# Reading a minibinder's interface with a bacterial cupin

The target was a bacterial cupin: MEHYTIATVAEQHSDFRRVLWTGKHSQLVIMTVPPGGEIGEEVHEVDQILSFVSGVGEAVVSGDKRKVAQGDLVIVPAGRKHNFINTGPNPLVLYTVYAPAEHADGAIHRTKEQADAMEEAGKDEPPSS

The starting design was a 63-residue minibinder: RILTPSEPREQATLERRLSINQVLLGRAQANLAAPVNPESTESIIRRGKARIAYAKERLRALQ

Structure prediction before any mutation:
């Protein structure tokens, strides 16, 4: 059994992305987006479920825009272009589940810039076995 | 290094990722002709190329 006090764990870290657990069929990740920041527009081949712990933001999925705040959940089906933007004065804190895994196991990206560089260098690929 | 019984499953996974990422890359490249957001479109293309290259290299390593 893997057990996380997930809202507390997500609030205790300030990394842009931190992979907590990688399973055979899913992956648990926490994220913090600083004020004025965003996750960045992207598309991926996996489903993603995002649960917002604190802060306020805007979800953009296939051009559809929606405000998000604490307690909200967003589902991004595979192949849909999306972004999440911090629109508030505080960090936008979330945990997210990818199904299947999207990121390298144990990945820690302190900033969006580091995350983008790792991804573009092919250094953020999920396990294939 | 000794190859494991899971290699056919890994090969199928990598082939699926390659195929899907080629489709996603093709869509992103088509969007360059009239992009809503040029910078993000170019970023999506760079990431897609990196993912395709990784899958191809991993598949070669399994041959």
């Amino acid at each position: 059994m893997e057990h996380y006090t997930i809202a507390t764990v997500a609030e205790q870290h300030s990394d842009f992305r931190r992979v907590l657990w990688t399973g055979k069929h899913s992956q648990l990740v926490i994220m913090t987006v600083p004020p004025g920041g965003e996750i960045g527009e992207e598309v991926h081949e996996v489903d993603q479920i995002l649960s917002f712990v604190s802060g306020v933001g805007e979800a953009v999925v296939s051009g559809d825009k929606r405000k998000v705040a604490q307690g909200d959940l967003v589902i991004v089906p595979a192949g849909r272009k999306h972004n999440f933007i911090n629109t508030g004065p505080n960090p936008l804190v979330l945990y997210t589940v990818y199904a299947p895994a999207e990121h390298a196991d144990g990945a820690i990206h302190r900033t969006k810039e580091q995350a983008d560089a790792m991804e573009e260098a092919g250094k953020d690929e999920p396990p294939s076995s | 290094r000794i190859l494991t019984p899971s290699e056919p499953r890994e090969q199928a996974t990598l082939e699926r990722r390659l195929s899907i990422n080629q489709v996603l890359l093709g869509r992103a490249q088509a969007n360059l002709a009239a992009p809503v957001n040029p910078e993000s479109t170019e970023s999506i293309i760079r990431r897609g190329k990196a993912r395709i290259a990784y899958a191809k290299e991993r598949l070669r390593a399994l041959q």

All structures and binding effects described here were predicted by computation, and none was measured in the laboratory.

## The target's C-terminal tail

Y54→R was predicted to destabilize the complex severely compared with the starting design, the first baseline. On the binder's second helix, Y54 had rested against the target's E125. Arginine might seem a natural partner for a glutamate, but the mutant could not be placed on the target with confidence, suggesting that this spot suited an uncharged packing surface better.

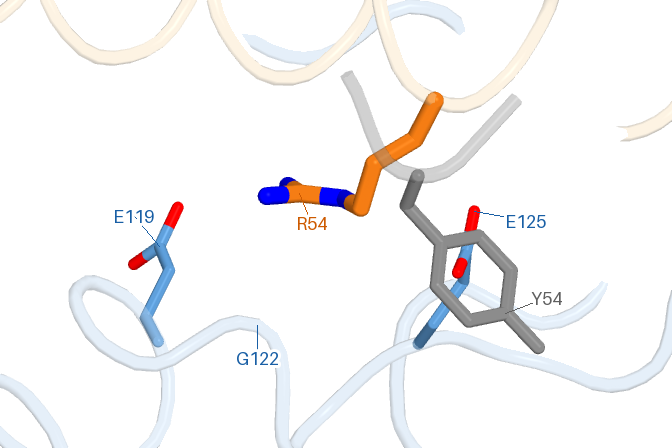
Y54→R near the target's E119, G122 and E125, with the old side chain in gray, the new one in orange and target residues in blue. Only one of the repeated predictions is pictured each time, with dashes for its possible hydrogen bonds; the discussion ignores those that don't recur across predictions.

Between L14→Q/R17→K and the baseline, predicted binding strongly favored the baseline. On the first helix, L14 had touched the target's S128, while R17 had formed a salt bridge with target E45 and hydrogen bonds to the backbone of P126 and P127. The mutant had no reliable binding mode. Lysine keeps arginine's charge but lacks its broad hydrogen-bonding head, and glutamine is more polar than leucine, so either change could have mattered.

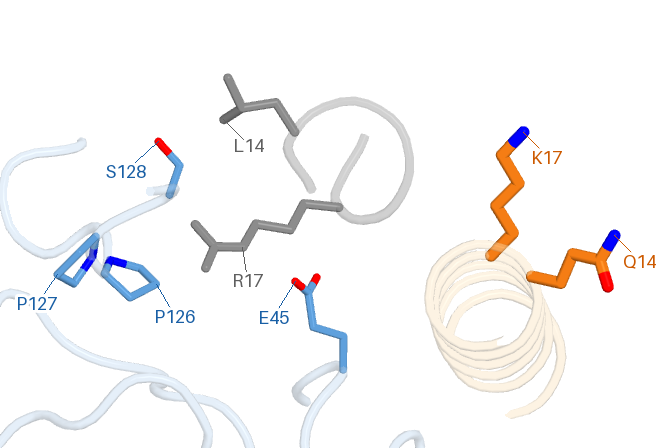
L14→Q/R17→K laid onto the baseline's pose, near the target's E45, P126, P127 and S128.

The computed binding outlook for E10→S/N37→R was strongly negative. E10, on the first helix, had hydrogen-bonded to the target's S128 and lain against both S128 and S129. In the binder's loop, N37 had only grazed target E41. Serine may have been too short to reach the tail, but the mutant's placement was too uncertain to tell.

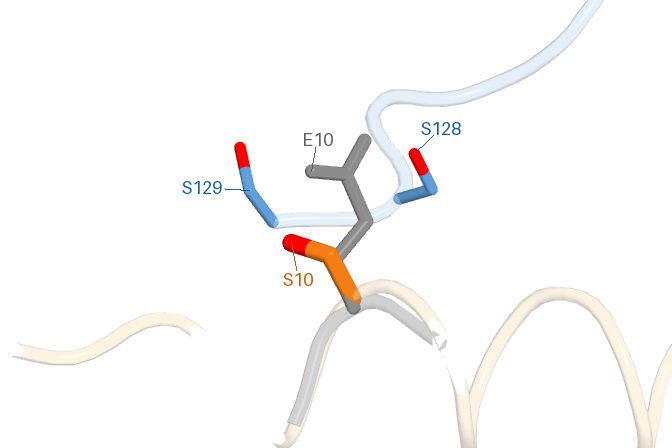
E10→S superimposed on the baseline's pose, beside the target's S128 and S129.

## Along the two helices

With N31→E applied to the binder, binding was predicted to rise sharply. N31, late in the first helix, had made only glancing contact with the target's K81, whereas glutamate formed a salt bridge with it. Giving that lysine an oppositely charged partner probably explained the gain, and this mutant became the baseline.

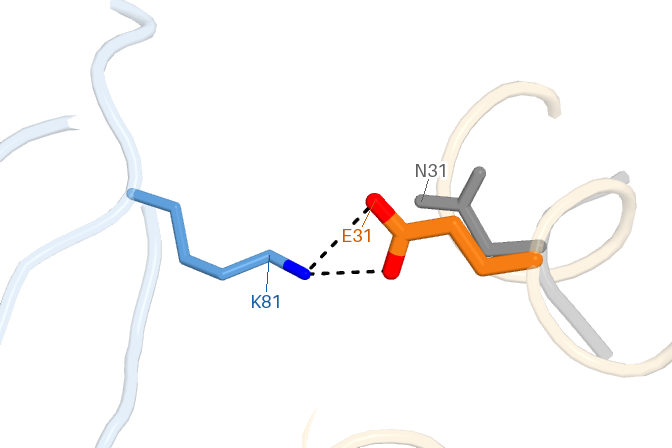
N31→E beside the target's K81.

R9→D/T13→Q greatly destabilized the modelled complex. On the first helix, R9 had sat near the like-charged K24 of the target, and its replacement found no lasting contact. Position 13 traded packing against target S128 for a hydrogen bond to the backbone of S129. Meanwhile, the binder's L14 lost touch with target S128, and its R17 exchanged backbone bonds to the tail for a salt bridge with target E45. Two locally sensible changes may thus have disturbed their neighbors.

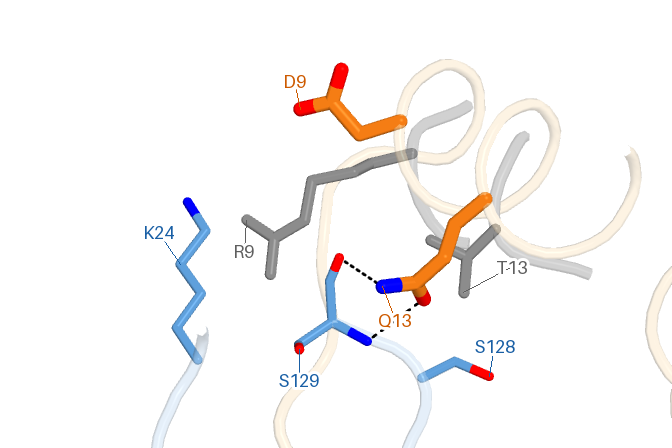
R9→D/T13→Q with the target's K24, S128 and S129.

Against I44→Y/R47→H, the baseline held a large advantage in predicted binding. On the second helix, I44 had leaned on the target's E41 and E42. R47 had formed salt bridges with target E42, D116 and E119, despite the nearby positive charge of K112. No convincing complex emerged, perhaps because a mostly neutral histidine could not satisfy this acidic patch, or because tyrosine was too bulky.

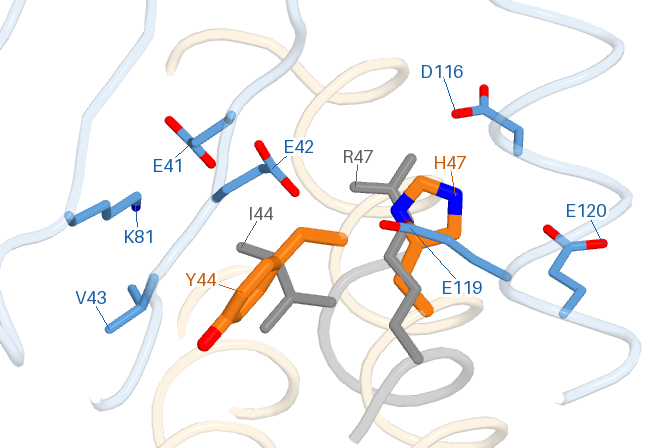
I44→Y/R47→H among target residues including E41, E42, D116 and E119.

For P8→Q/I20→G, the predicted effect on binding was positive, and both mutations joined the baseline. Position 8, early in the first helix, had no persistent contact before or after. Glycine at 20 gave up most of isoleucine's contact with the target's E45, and the binder's N21 lost its hydrogen bond to that same residue. These contacts did not explain the improvement.

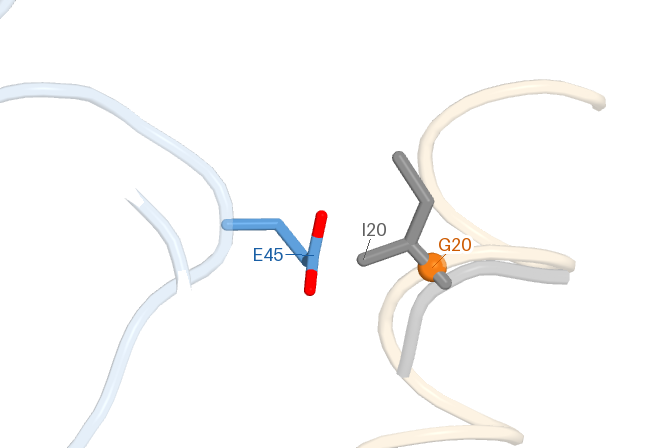
I20→G next to the target's E45.

When E31→D/S43→A was applied, computed binding stayed about flat, and the baseline was kept. The shorter aspartate still made the salt bridge with the target's K81. On the second helix, alanine gave up the hydrogen bond from S43 to target E120, which hinted that this bond was dispensable.

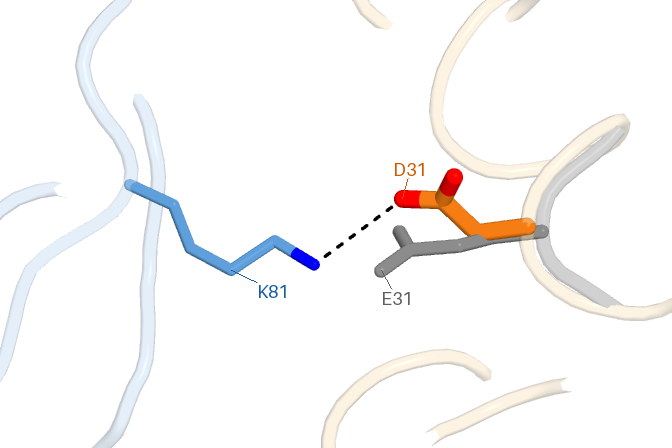
E31→D beside the target's K81.

L14→D/I44→K was predicted to leave the complex far less stable. It put charges in place of two hydrophobic side chains, L14 against the target's S128 and I44 against its E41 and E42. Although lysine would seem to complement those glutamates, the mutant found no dependable fit. One or both sites may have relied on nonpolar packing.

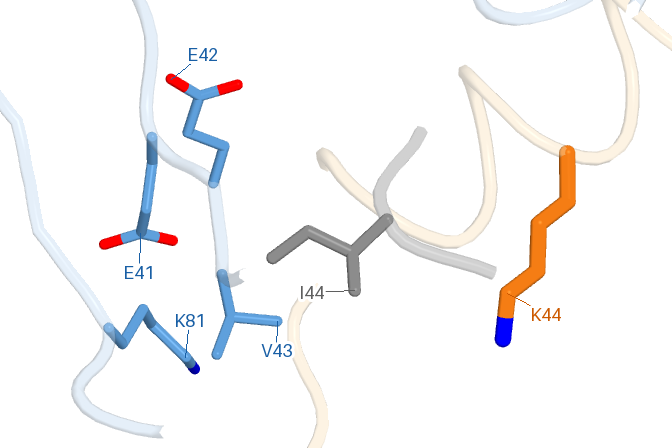
I44→K laid onto the baseline's pose, near the target's E41, E42, V43 and K81.

## The tail's backbone and nearby acids

Comparing R17→I/R46→A with the baseline, predicted binding favored the baseline by a wide margin. R17 had hydrogen-bonded to the target backbone at P126 and P127, and R46, on the second helix, had made a salt bridge with target E120. Neither new side chain offers a charge or a hydrogen bond, a plausible reason why the mutant could not be docked reliably, though the two effects were not separated.

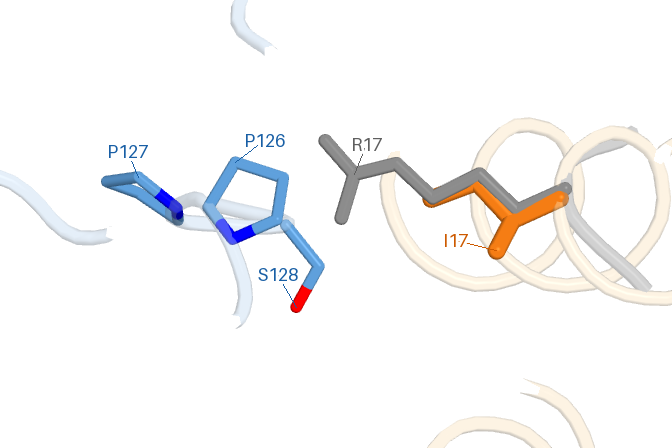
R17→I superimposed on the baseline's pose, with the target's P126, P127 and S128.

The modelled binding outlook for E10→L/R17→L was very poor. These leucines removed the side chains that had hydrogen-bonded the first helix to the target's tail, E10 at target S128 and R17 at target P126 and P127. No trustworthy bound arrangement remained, suggesting that hydrophobic bulk could not stand in for those polar links.

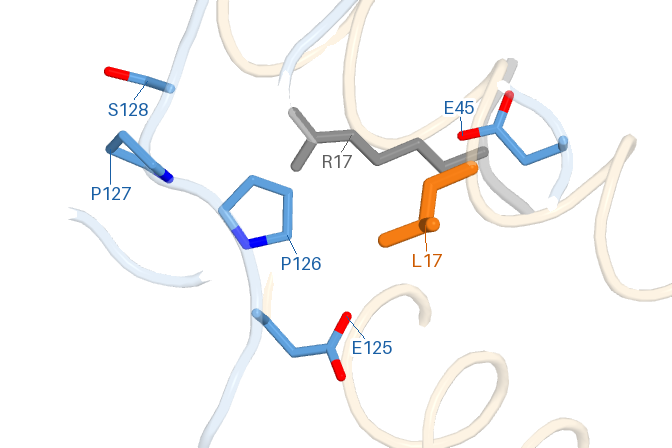
R17→L near the target's E45 and its tail from E125 to S128.

With R51→K, binding was expected to stay roughly level, so arginine was retained. From the second helix, R51 had made a salt bridge with the target's E102 and a hydrogen bond to the backbone of its V43. Lysine lost the backbone bond but paired with both E102 and E125 on the target. Positive charge seemed to matter more here than side-chain shape.

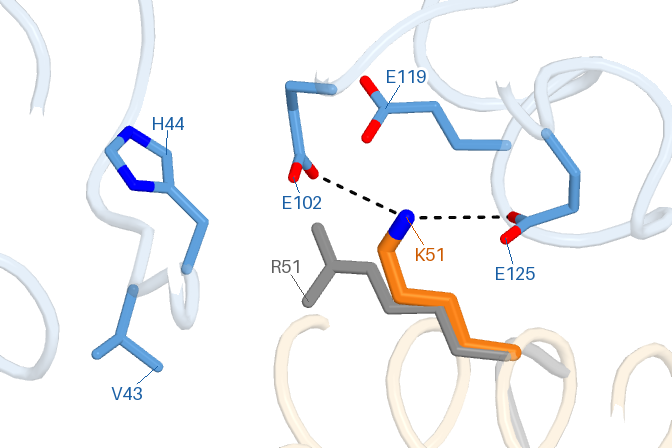
R51→K among the target's V43, H44, E102, E119 and E125.

## The first helix's contact face

R17→Y/L24→M strongly destabilized the predicted complex. Methionine covered the same target residues as leucine had, V43, H44 and E45. Tyrosine bonded to target E125 instead of the tail's backbone, while the binder's T13 and L14 came away from target S128 and its I44 from target E41. The binder's Y54 and R58 gained hydrogen bonds to the tail, evidently without compensating. The contacts pointed toward position 17, but methionine was never tested alone.

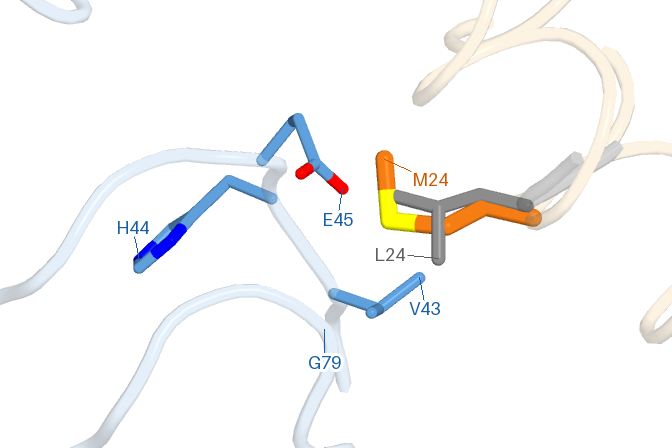
L24→M with the target's V43, H44, E45 and G79.

E31→D alone roughly tied with the baseline in predicted binding and was not carried forward. The salt bridge to the target's K81 again survived, so either acid appeared to serve. Since E31→D/S43→A had also tied, the serine at binder position 43 seemed to contribute little.

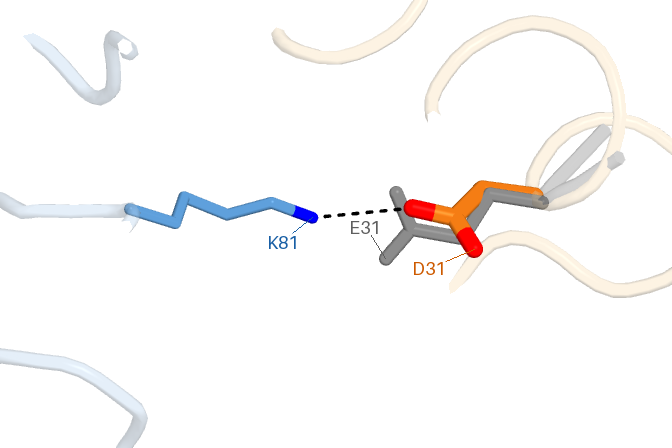
E31→D and the target's K81.

For E10→L alone, the computed binding outlook was negative. Leucine still touched the target's S128 but lost the hydrogen bond to it and the contact with S129. The binder's L14 also left target S128, although its R51 gained a salt bridge with target E119. The setback was smaller than that of E10→L/R17→L on the same baseline, implying that replacing R17 had done additional harm.

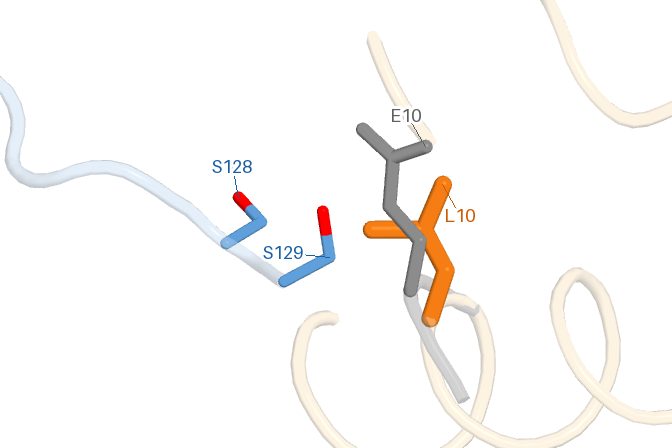
E10→L beside the target's S128 and S129.

## The second helix and the target's charged loops

On applying P35→G/Y54→V, predicted binding went up, and the pair entered the baseline. Loop position 35 had no sustained contact in either form. Valine kept tyrosine's contact with the target's E125 and added G122. The binder's R17 switched from the tail's backbone to salt bridges with target E45, E102 and E125, while its T13 left target S128. A compact nonpolar residue may have allowed a better fit, though the more flexible loop could also have helped.

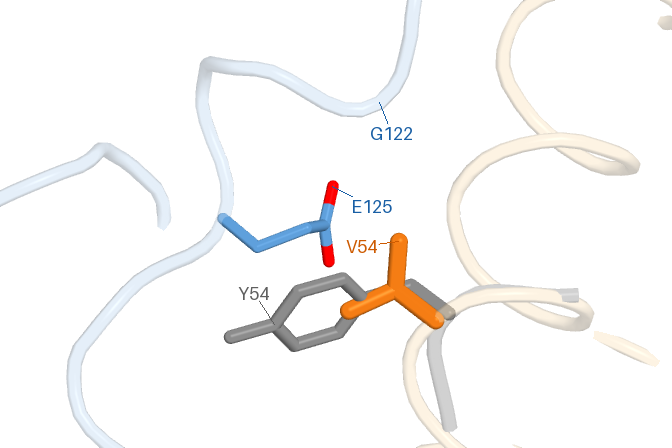
Y54→V with the target's G122 and E125.

R51→E/R58→N was predicted to weaken the complex greatly. R51 had paired with the target's E102 and E119, whereas glutamate put a negative charge near target E102 and E125. Farther along the second helix, asparagine lost R58's hydrogen bond to the backbone of target P126. The binder's R17 dropped its salt bridges and returned to the tail's backbone, and its T13 regained target S128. Charge repulsion was a likely contributor, though it was not isolated.

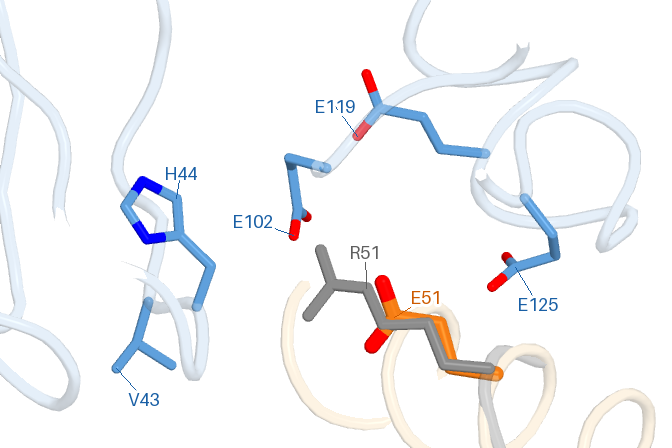
R51→E among target residues including E102, E119 and E125.

Set against the baseline, L24→P/R51→N fell far behind in predicted binding. L24 had lain across the target's V43, H44 and E45, and proline tends to disrupt a helix. Asparagine, in turn, removed the charge that had engaged target E102 and E119. Either change could explain why the mutant had no well-defined position on the target.

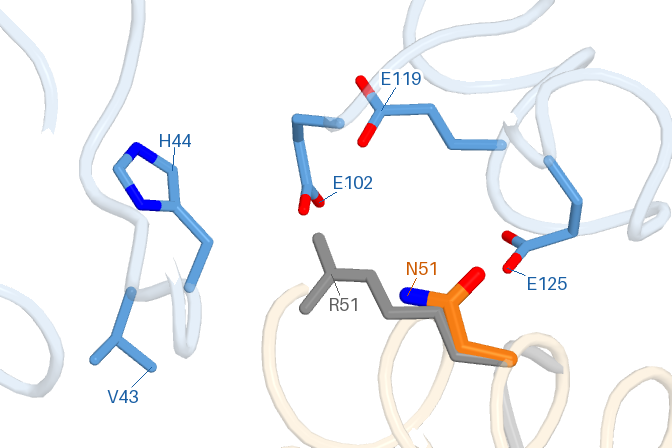
R51→N laid onto the baseline's pose, near the target's V43, E102, E119 and E125.

The predicted binding outlook for E31→Q was sharply negative. Glutamine is about the size of glutamate but cannot form a salt bridge with the target's K81, and the mutant no longer docked convincingly. Together with the tolerance for aspartate, this pointed to charge as the useful feature. It did not fully explain the uncertain docking, since the starting design had docked with a neutral N31.

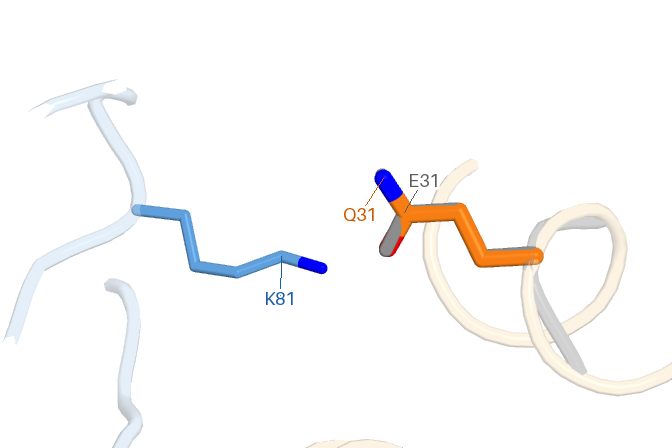
E31→Q superimposed on the baseline's pose, beside the target's K81.

## The whole interface

The best design carried P8→Q/I20→G/N31→E/P35→G/Y54→V and was predicted to bind far better than the start, with a confidently modelled interface.

Its sequence was: RILTPSEQREQATLERRLSGNQVLLGRAQAELAAGVNPESTESIIRRGKARIAVAKERLRALQ

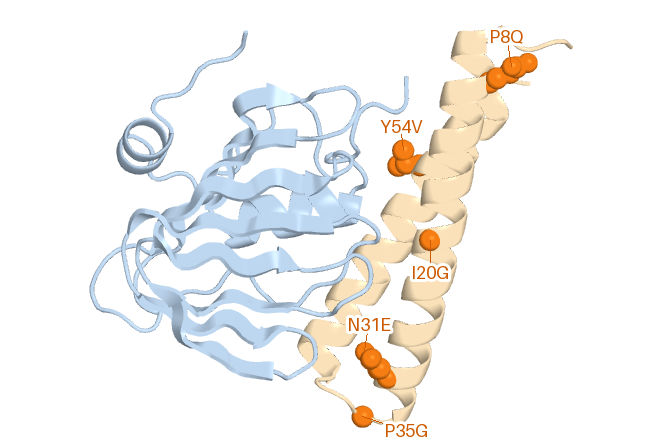
The final complex, with the target in pale blue, the binder in pale orange and side chains that differ from the start as orange spheres.

The predictions favored a binder that met this largely acidic surface with positive side chains: arginine at 17 and either arginine or lysine at 51. The best design also kept arginines at 46, 47 and 58, facing the target's E120, E42 and P126 backbone respectively, though these were only changed alongside other residues. The clearest gain came from the opposite charge, an acid at binder position 31 to pair with target K81. At binder position 10, a hydrogen-bonding glutamate was preferred to leucine against the tail.

Between these polar anchors, the favored design used nonpolar packing, with leucine at 14 and 24, isoleucine at 44 and valine at 54. Position 20 needed no side chain, and position 43 seemed to need no hydrogen bond. The predictions argued against neutralizing 31, placing arginine at 54 or replacing R17. With less certainty, because the mutations came in pairs, they also discouraged an acid at 51, charges at 14 or 44, and proline in the middle of the first helix.